Mutants of a minibinder against a pentatricopeptide repeat protein

The target was a pentatricopeptide repeat-containing protein from asterids.

Target sequence: MDFKLRNFDSAPYTIWLIGLCQAGRSEEALKIFNILEECGINVSPPSCVMLIRNLCREQNLDQAMDIFLYTLEKGFMLMPRICNQLLKCLLCSQGKAKHALDLVNRMKSMGYDLDSCLHQTTKFLLRGHWNTREMENASPGQTL

Starting binder sequence: MSRRRRRRELLARLEEIAEEIRGADAERAKELFREFGRVYYELVQALRDDDEEAREIFREIVEKAEIFLRAIKRLAR

Co-folded model of the target and the binder:
């Protein structure tokens, strides 16, 4: 009863994930993130933000998406800036647009206000990929 | 040398904490959990320079963190 991981102060571990990212050690940071998750220790939103930003910069978008999905599962509402960064990277990356669309649907399900959360540029990119999918599936001569 | 000595002293401290957790009670485990995180942070700060030693130590700190955190999880269950 007295010994639960949820009652532990995880702030130092949050800081060292950020430090690993600042040192350019995203692979090591990800290993630590996975161990913390397996142990049931919550990774803080600032650490998740730093991980997503660095993974996007490194074009490691599958793992950035995994971190974002972790935040949705834990009920963390990330800043709109980070949501837009990840979505833009996914939408501009070959083969990741469907993942971006699925992610937007998950964000809506988890209570994100997409009208206020997404920038006009991100909304435009989403509509462009949706329209491309529709055109690939559309019959000749179809309008709207 | 003092940078290398500082790095190795912090790494040795992490190893000591990981060993101590094996016999710790709940209150000591909470203290060790906090201290491990703090010492780890100090070590990462001492590794800011990108050099060959730093790369080697980053691998070691991941290994020590895994050992320690898994021991903590066993004590919590």
């Amino acid at each position: 009863m007295d010994f639960k991981l949820r009652n532990f102060d995880s702030a130092p571990y949050t800081i060292w994930l950020i430090g690993l990212c600042q040192a350019g050690r995203s692979e090591e940071a990800l290993k630590i993130f996975n161990i913390l998750e397996e142990c049931g220790i919550n990774v803080s939103p600032p650490s998740c933000v730093m991980l997503i930003r660095n993974l996007c910069r490194e074009q490691n978008l599958d793992q950035a998406m995994d971190i974002f999905l972790y935040t949705l599962e834990k009920g963390f509402m990330l800043m709109p800036r980070i949501c837009n960064q990840l979505l833009k990277c996914l939408l501009c990356s070959q083969g990741k647009a469907k993942h971006a669309l699925d992610l937007v649907n998950r964000m809506k399900s988890m209570g994100y206000d997409l009208d206020s959360c997404l920038h006009q540029t991100t909304k435009f990119l989403l509509r462009g990929h949706w329209n491309t999918r529709e055109m690939e599936n559309a019959s000749p001569g179809q309008t709207l | 040398m003092s940078r290398r000595r500082r790095r190795r002293e912090l790494l040795a401290r992490l190893e000591e904490i990981a060993e101590e957790i094996r016999g710790a009670d709940a209150e000591r485990a909470k203290e060790l959990f906090r201290e491990f995180g703090r010492v780890y942070y100090e070590l990462v700060q001492a590794l800011r320079d990108d050099d060959e030693e730093a790369r080697e130590i980053f691998r070691e700190i991941v290994e020590k963190a895994e050992i320690f955190l898994r021991a903590i999880k066993r004590l919590a269950r």

All structures and binding effects described here were predicted by computation, and none was measured.

The first mutant, Leu75Trp, had a roughly neutral effect on predicted binding, judged against the starting design. Neither binder could be placed on the target with confidence, so the larger ring on helix 3 had no contacts to interpret. The starting sequence remained the working design.

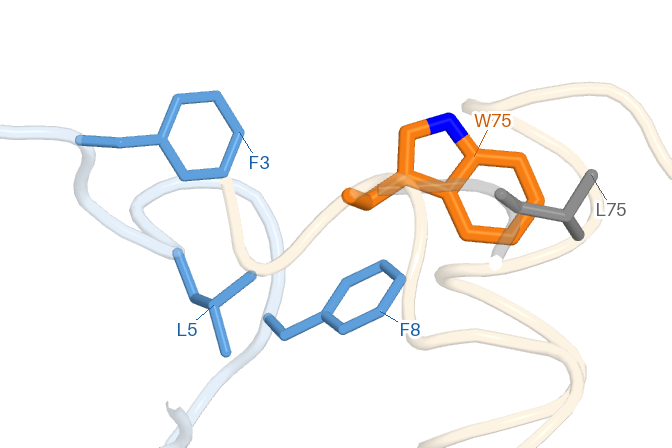
Leu75Trp near target Phe3, Leu5 and Phe8, with the old binder laid onto the new pose, the old side chain gray, the new one orange and target residues blue. Here and below, any dashes link polar atoms that lie close in one sampled model; the description keeps to bonds found in a majority of the models.

Predicted binding under Leu69Met was impaired. A flexible side chain replaced a branched one on helix 3, but the binder's placement was still too uncertain to explain the loss. The mutation was dropped.

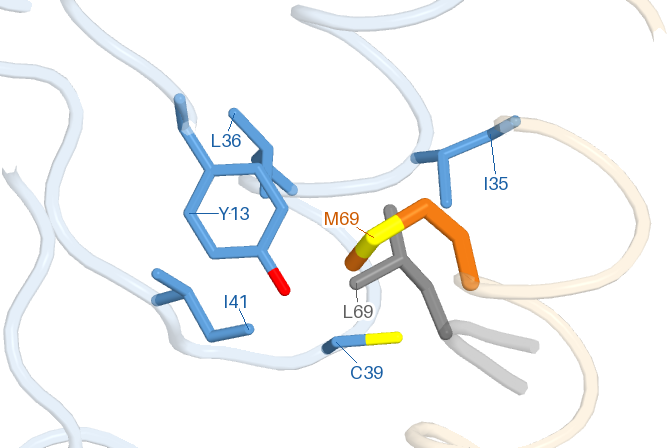
Leu69Met near target Tyr13, Ile35, Leu36 and Cys39.

The Glu66Asn/Ile72Tyr mutant underperformed the working design in modelled binding and was set aside. Helix 3 lost a negative charge and gained an aromatic ring. With no reliable complex, neither mutation could be singled out.

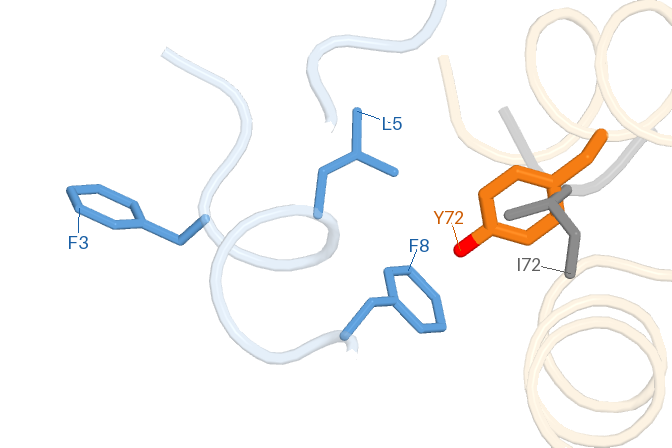
Ile72Tyr near target Phe3, Leu5 and Phe8.

Binding after Phe33Met/Phe36Ala was predicted to be weaker. Removing two rings from helix 2 may have cost useful nonpolar surface, though there were no dependable contacts to confirm this. Neither mutation was kept.

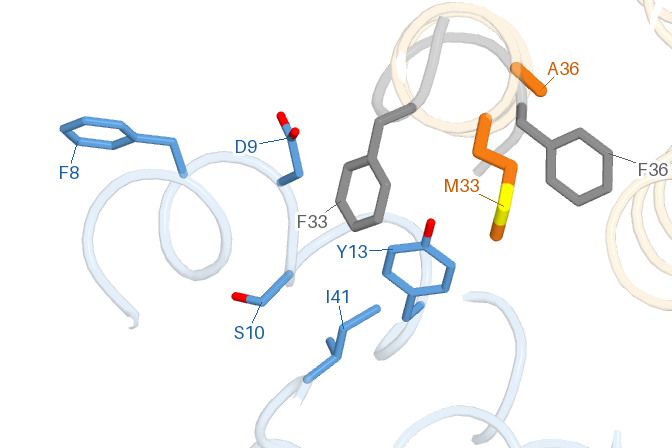
Phe33Met/Phe36Ala near target Phe8, Asp9, Ser10 and Tyr13.

Relative to the working design, Phe33Ile/Arg34Lys made the predicted interaction stronger, and the binder now took up a well-defined position. On helix 2, Ile33 lay against target Phe8 and Pro12, while Lys34 made no consistent contact. This suggested that an aliphatic side chain fitted that nonpolar patch better than a ring, although the mutations were not tested separately. This mutant became the working design.

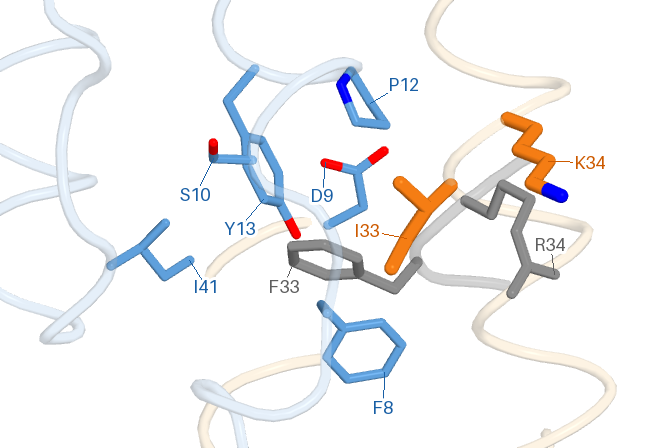
Phe33Ile/Arg34Lys near target Phe8, Pro12 and Tyr13.

When Ile33Leu/Phe58Tyr/Leu69Ile was introduced, predicted binding improved greatly. Leu33 stayed on target Pro12 and traded Phe8 for Trp16. On helix 3, Tyr58 kept the phenylalanine's contacts with target Leu20, Arg25 and Glu28 but lost Ala23. Binder Ile69 retained target Tyr13, Trp16, Ile35 and Leu36 and added Cys39.

Elsewhere, binder Ala65 reached target Ile32, binder Lys73 moved its hydrogen bond from the target backbone at Glu38 to Cys39, and binder Leu75 and Ala76 left target Phe3. These conservative swaps probably seated the binder better on the target's hydrophobic helical face. None could be credited alone, and all three were carried forward.

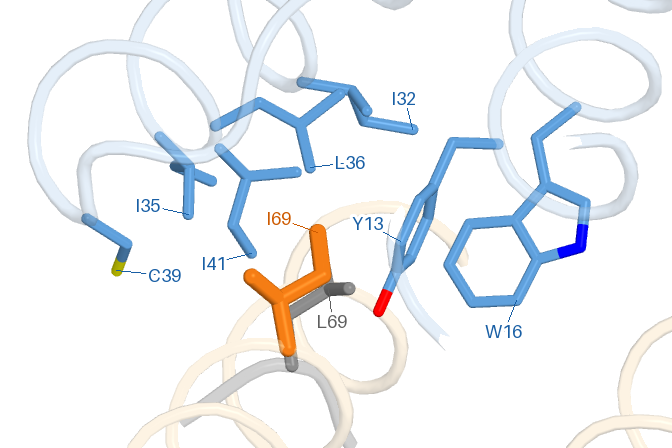
Leu69Ile among target Tyr13, Trp16, Ile35, Leu36 and Cys39.

The effect of Tyr40Glu/Arg55Glu/Ala65Val on computed binding was a large reduction, and the complex became uncertain. Tyr40, on helix 2, had rested against target Trp16 and hydrogen-bonded to its backbone. On helix 3, Arg55 had grazed target Arg25, and Ala65 had met target Trp16 and Ile32. Replacing a ring with a carboxylate beside the tryptophan was a plausible cause, but valine's branching close to the backbone could also have hurt. The mutant was rejected.

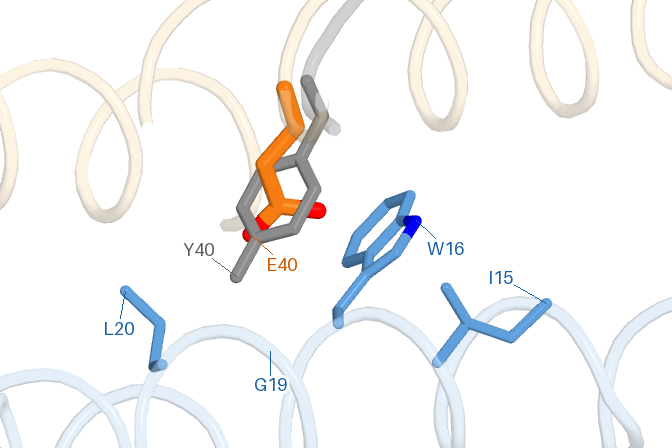
Tyr40Glu, laid onto the earlier pose, near target Ile15, Trp16, Gly19 and Leu20.

Predicted binding under Ala65Met alone was improved. Methionine touched the same target residues as alanine, Trp16 and Ile32, and its long, flexible side chain presumably filled the space between them more fully. Binder Ile69 also gained target Ile32, binder Arg55 and Arg59 drew closer to the like-charged target Arg25, and binder Tyr58 lost target Glu28. Met65 joined the working design.

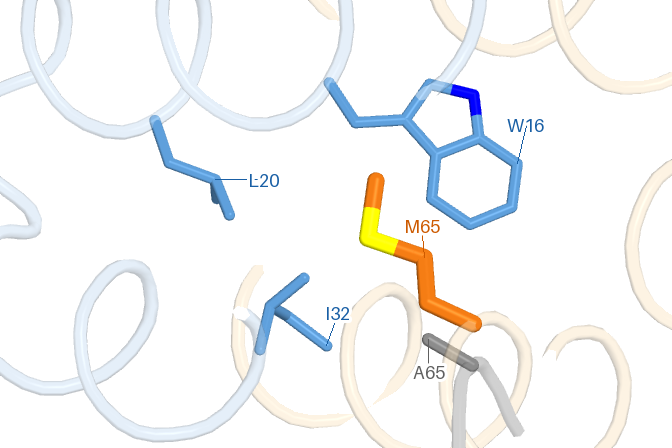
Ala65Met beside target Trp16, Leu20 and Ile32.

The Gly23Thr mutant roughly matched the working design in predicted binding. Neither residue at this helix 1 position made lasting contact with the target, which probably explained the indifference. Glycine was retained.

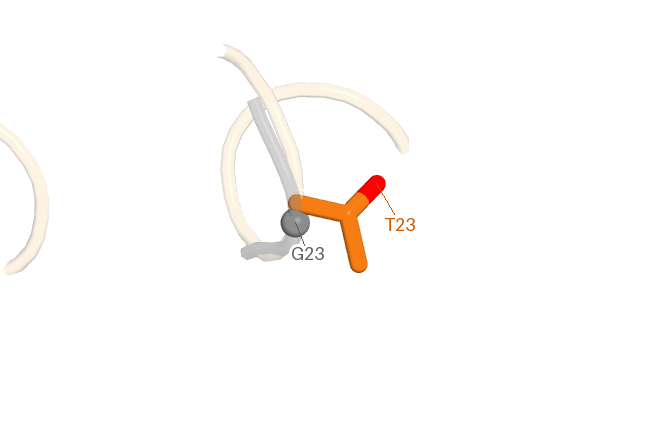
Gly23Thr, with no target residue close enough to draw.

Computed binding after Lys30Val/Glu66Leu was far weaker, and no reliable placement remained. Lys30, on helix 2, had lain against target Phe8. Binder Glu66 had formed a salt bridge with target Lys31 while touching Ile35. Leucine could not supply that charge pairing, and valine may have lacked the lysine's reach. Both mutations were discarded.

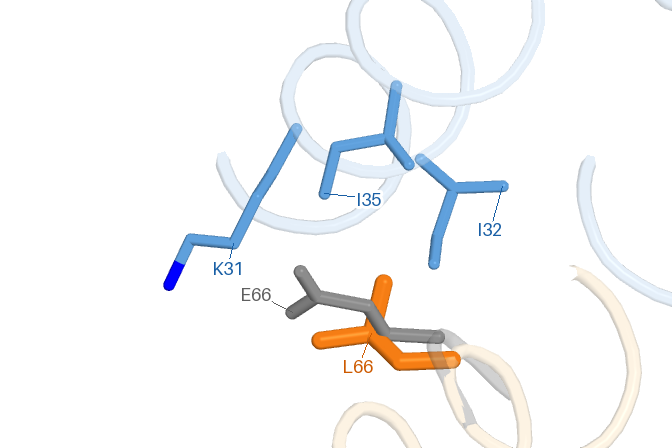
Glu66Leu near target Lys31, Ile32 and Ile35.

Relative to the working design, Arg55Lys made the modelled interaction neither clearly stronger nor weaker. Lysine still leaned on target Arg25, without the close approach of positive charges seen with arginine. Any relief of repulsion was apparently too small to matter, and Arg55 stayed.

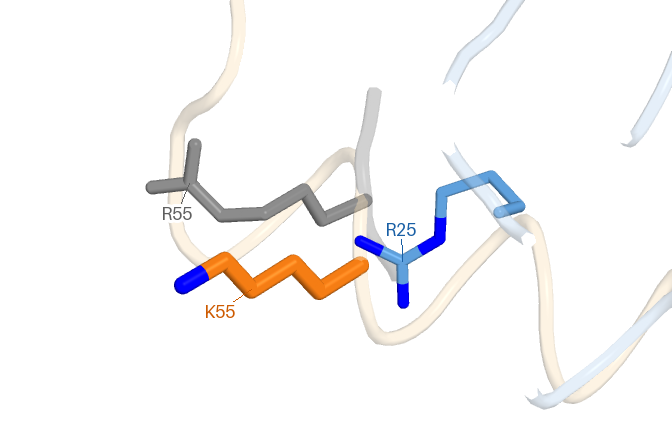
Arg55Lys beside target Arg25.

When Glu66Gln was introduced into the working design, predicted binding was greatly weakened, and the binder lost its defined position. Glutamine has nearly the shape of glutamate but no charge, so this single mutation pointed to the salt bridge with target Lys31, more than the contact with Ile35, as the important feature. Glu66 was kept.

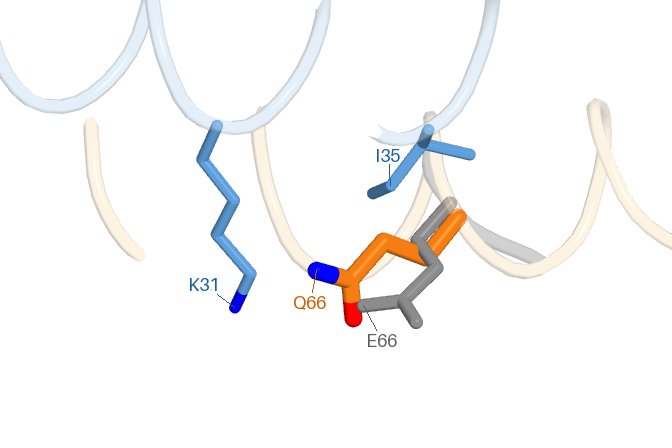
Glu66Gln, laid onto the earlier pose, near target Lys31 and Ile35.

The effect of Tyr58Asn on predicted binding was a large reduction, leaving no trustworthy complex. The tyrosine had covered target Leu20, Ala23 and Arg25, a span that small, polar asparagine probably could not match. Phenylalanine had also made contacts here, suggesting that the ring itself mattered. The mutation was rejected.

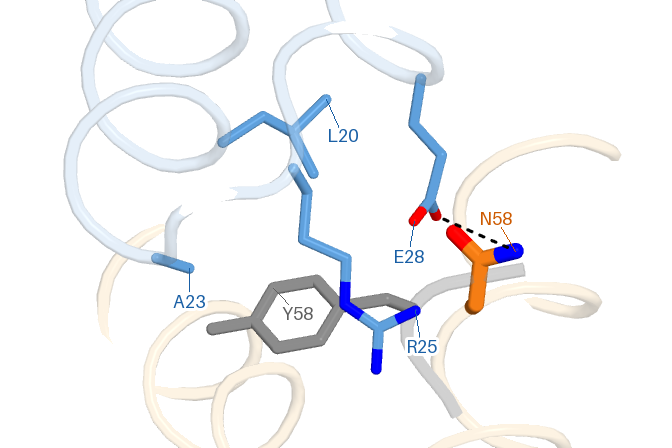
Tyr58Asn near target Leu20, Ala23, Arg25 and Glu28.

Modelled binding under Ala26Val/Gly37Ala/Ala76Gln was essentially preserved. On helix 2, Val26 settled against target Phe8, which alanine had only brushed, and position 37 still just skimmed target Trp16. At the end of helix 3, Gln76 gave up alanine's packing against target Lys4 and Leu5, keeping only a glancing touch on the latter. A gain and a loss may have cancelled, or these peripheral contacts may have counted for little. The working design was unchanged.

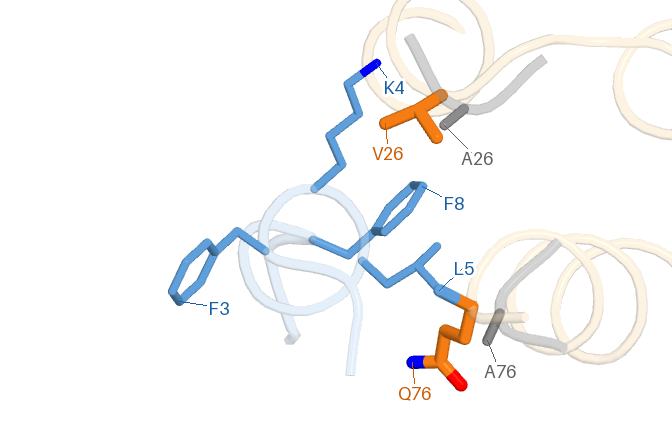
Ala26Val/Ala76Gln near target Phe3, Lys4, Leu5 and Phe8.

The Glu66Val/Ile72Asn mutant fell short of the working design in predicted binding and was dropped. Val66 still touched target Ile35 but lost the salt bridge to Lys31. Binder Asn72 exchanged nonpolar contact with target Phe8 for a hydrogen bond to target Tyr13. The loss was milder than with glutamine or leucine at position 66, and the complex stayed well defined. The new hydrogen bond may have compensated in part, but no mutant isolated it.

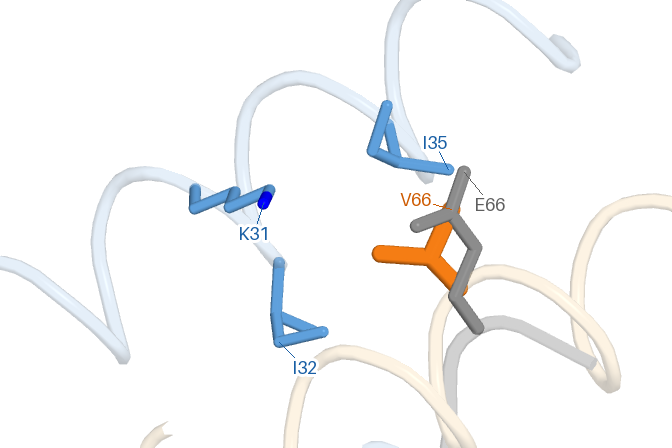
Glu66Val near target Lys31, Ile32 and Ile35.

Binding after Arg59His/Met65Gln/Leu75Arg was predicted to be far weaker, and the binder could no longer be placed reliably. Of these helix 3 residues, Arg59 had sat near target Arg25, Met65 had nestled against target Trp16 and Ile32, and Leu75 had made no persistent contact. A polar amide in the methionine's hydrophobic site seemed the likeliest cause, though the other mutations could have contributed. The mutant was not adopted.

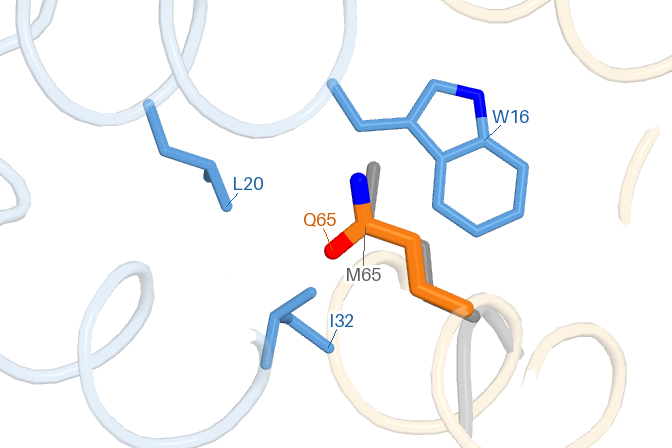
Met65Gln, laid onto the earlier pose, near target Trp16, Leu20 and Ile32.

The best design overall carried Phe33Leu/Arg34Lys/Phe58Tyr/Ala65Met/Leu69Ile. It was predicted to bind far better than the starting design, with a confidently modelled interface.

Final binder sequence: MSRRRRRRELLARLEEIAEEIRGADAERAKELLKEFGRVYYELVQALRDDDEEAREIYREIVEKMEIFIRAIKRLAR

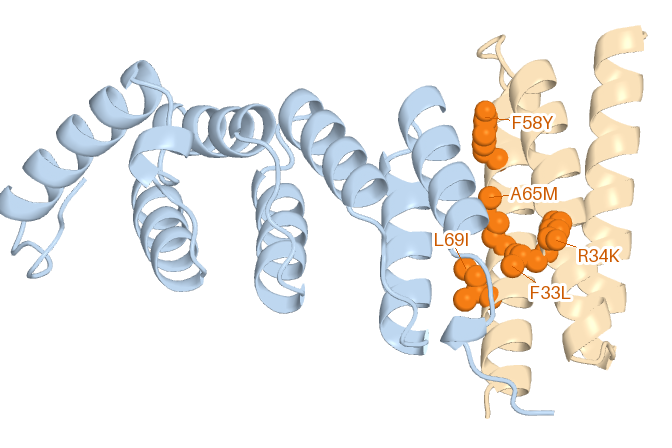
The final complex, with the target pale blue, the binder pale orange and side chains that differ from the start as orange spheres.

The predictions favored a hydrophobic face on binder helices 2 and 3, with Leu33, Phe36, Tyr40, Met65, Phe68 and Ile69 gathered around target Trp16. Position 65 did best with a long, flexible nonpolar side chain, while the support for branched aliphatic residues at 33 and 69 came from combined mutations. Aromatic rings suited position 58, over target Leu20, Ala23 and Arg25, and apparently position 40, where tyrosine also hydrogen-bonded to the target backbone.

Beside this core, the predictions favored a negative charge at binder position 66, opposite target Lys31. Binder Arg70 formed another salt bridge, with target Glu38, but was never varied. The mutations tried at 23, 26, 37 and 76, and lysine at 55, made little difference. The clearest changes to avoid were neutralizing Glu66 and replacing Tyr58 with a small polar residue, followed, less certainly, by putting charged or amide side chains against target Trp16.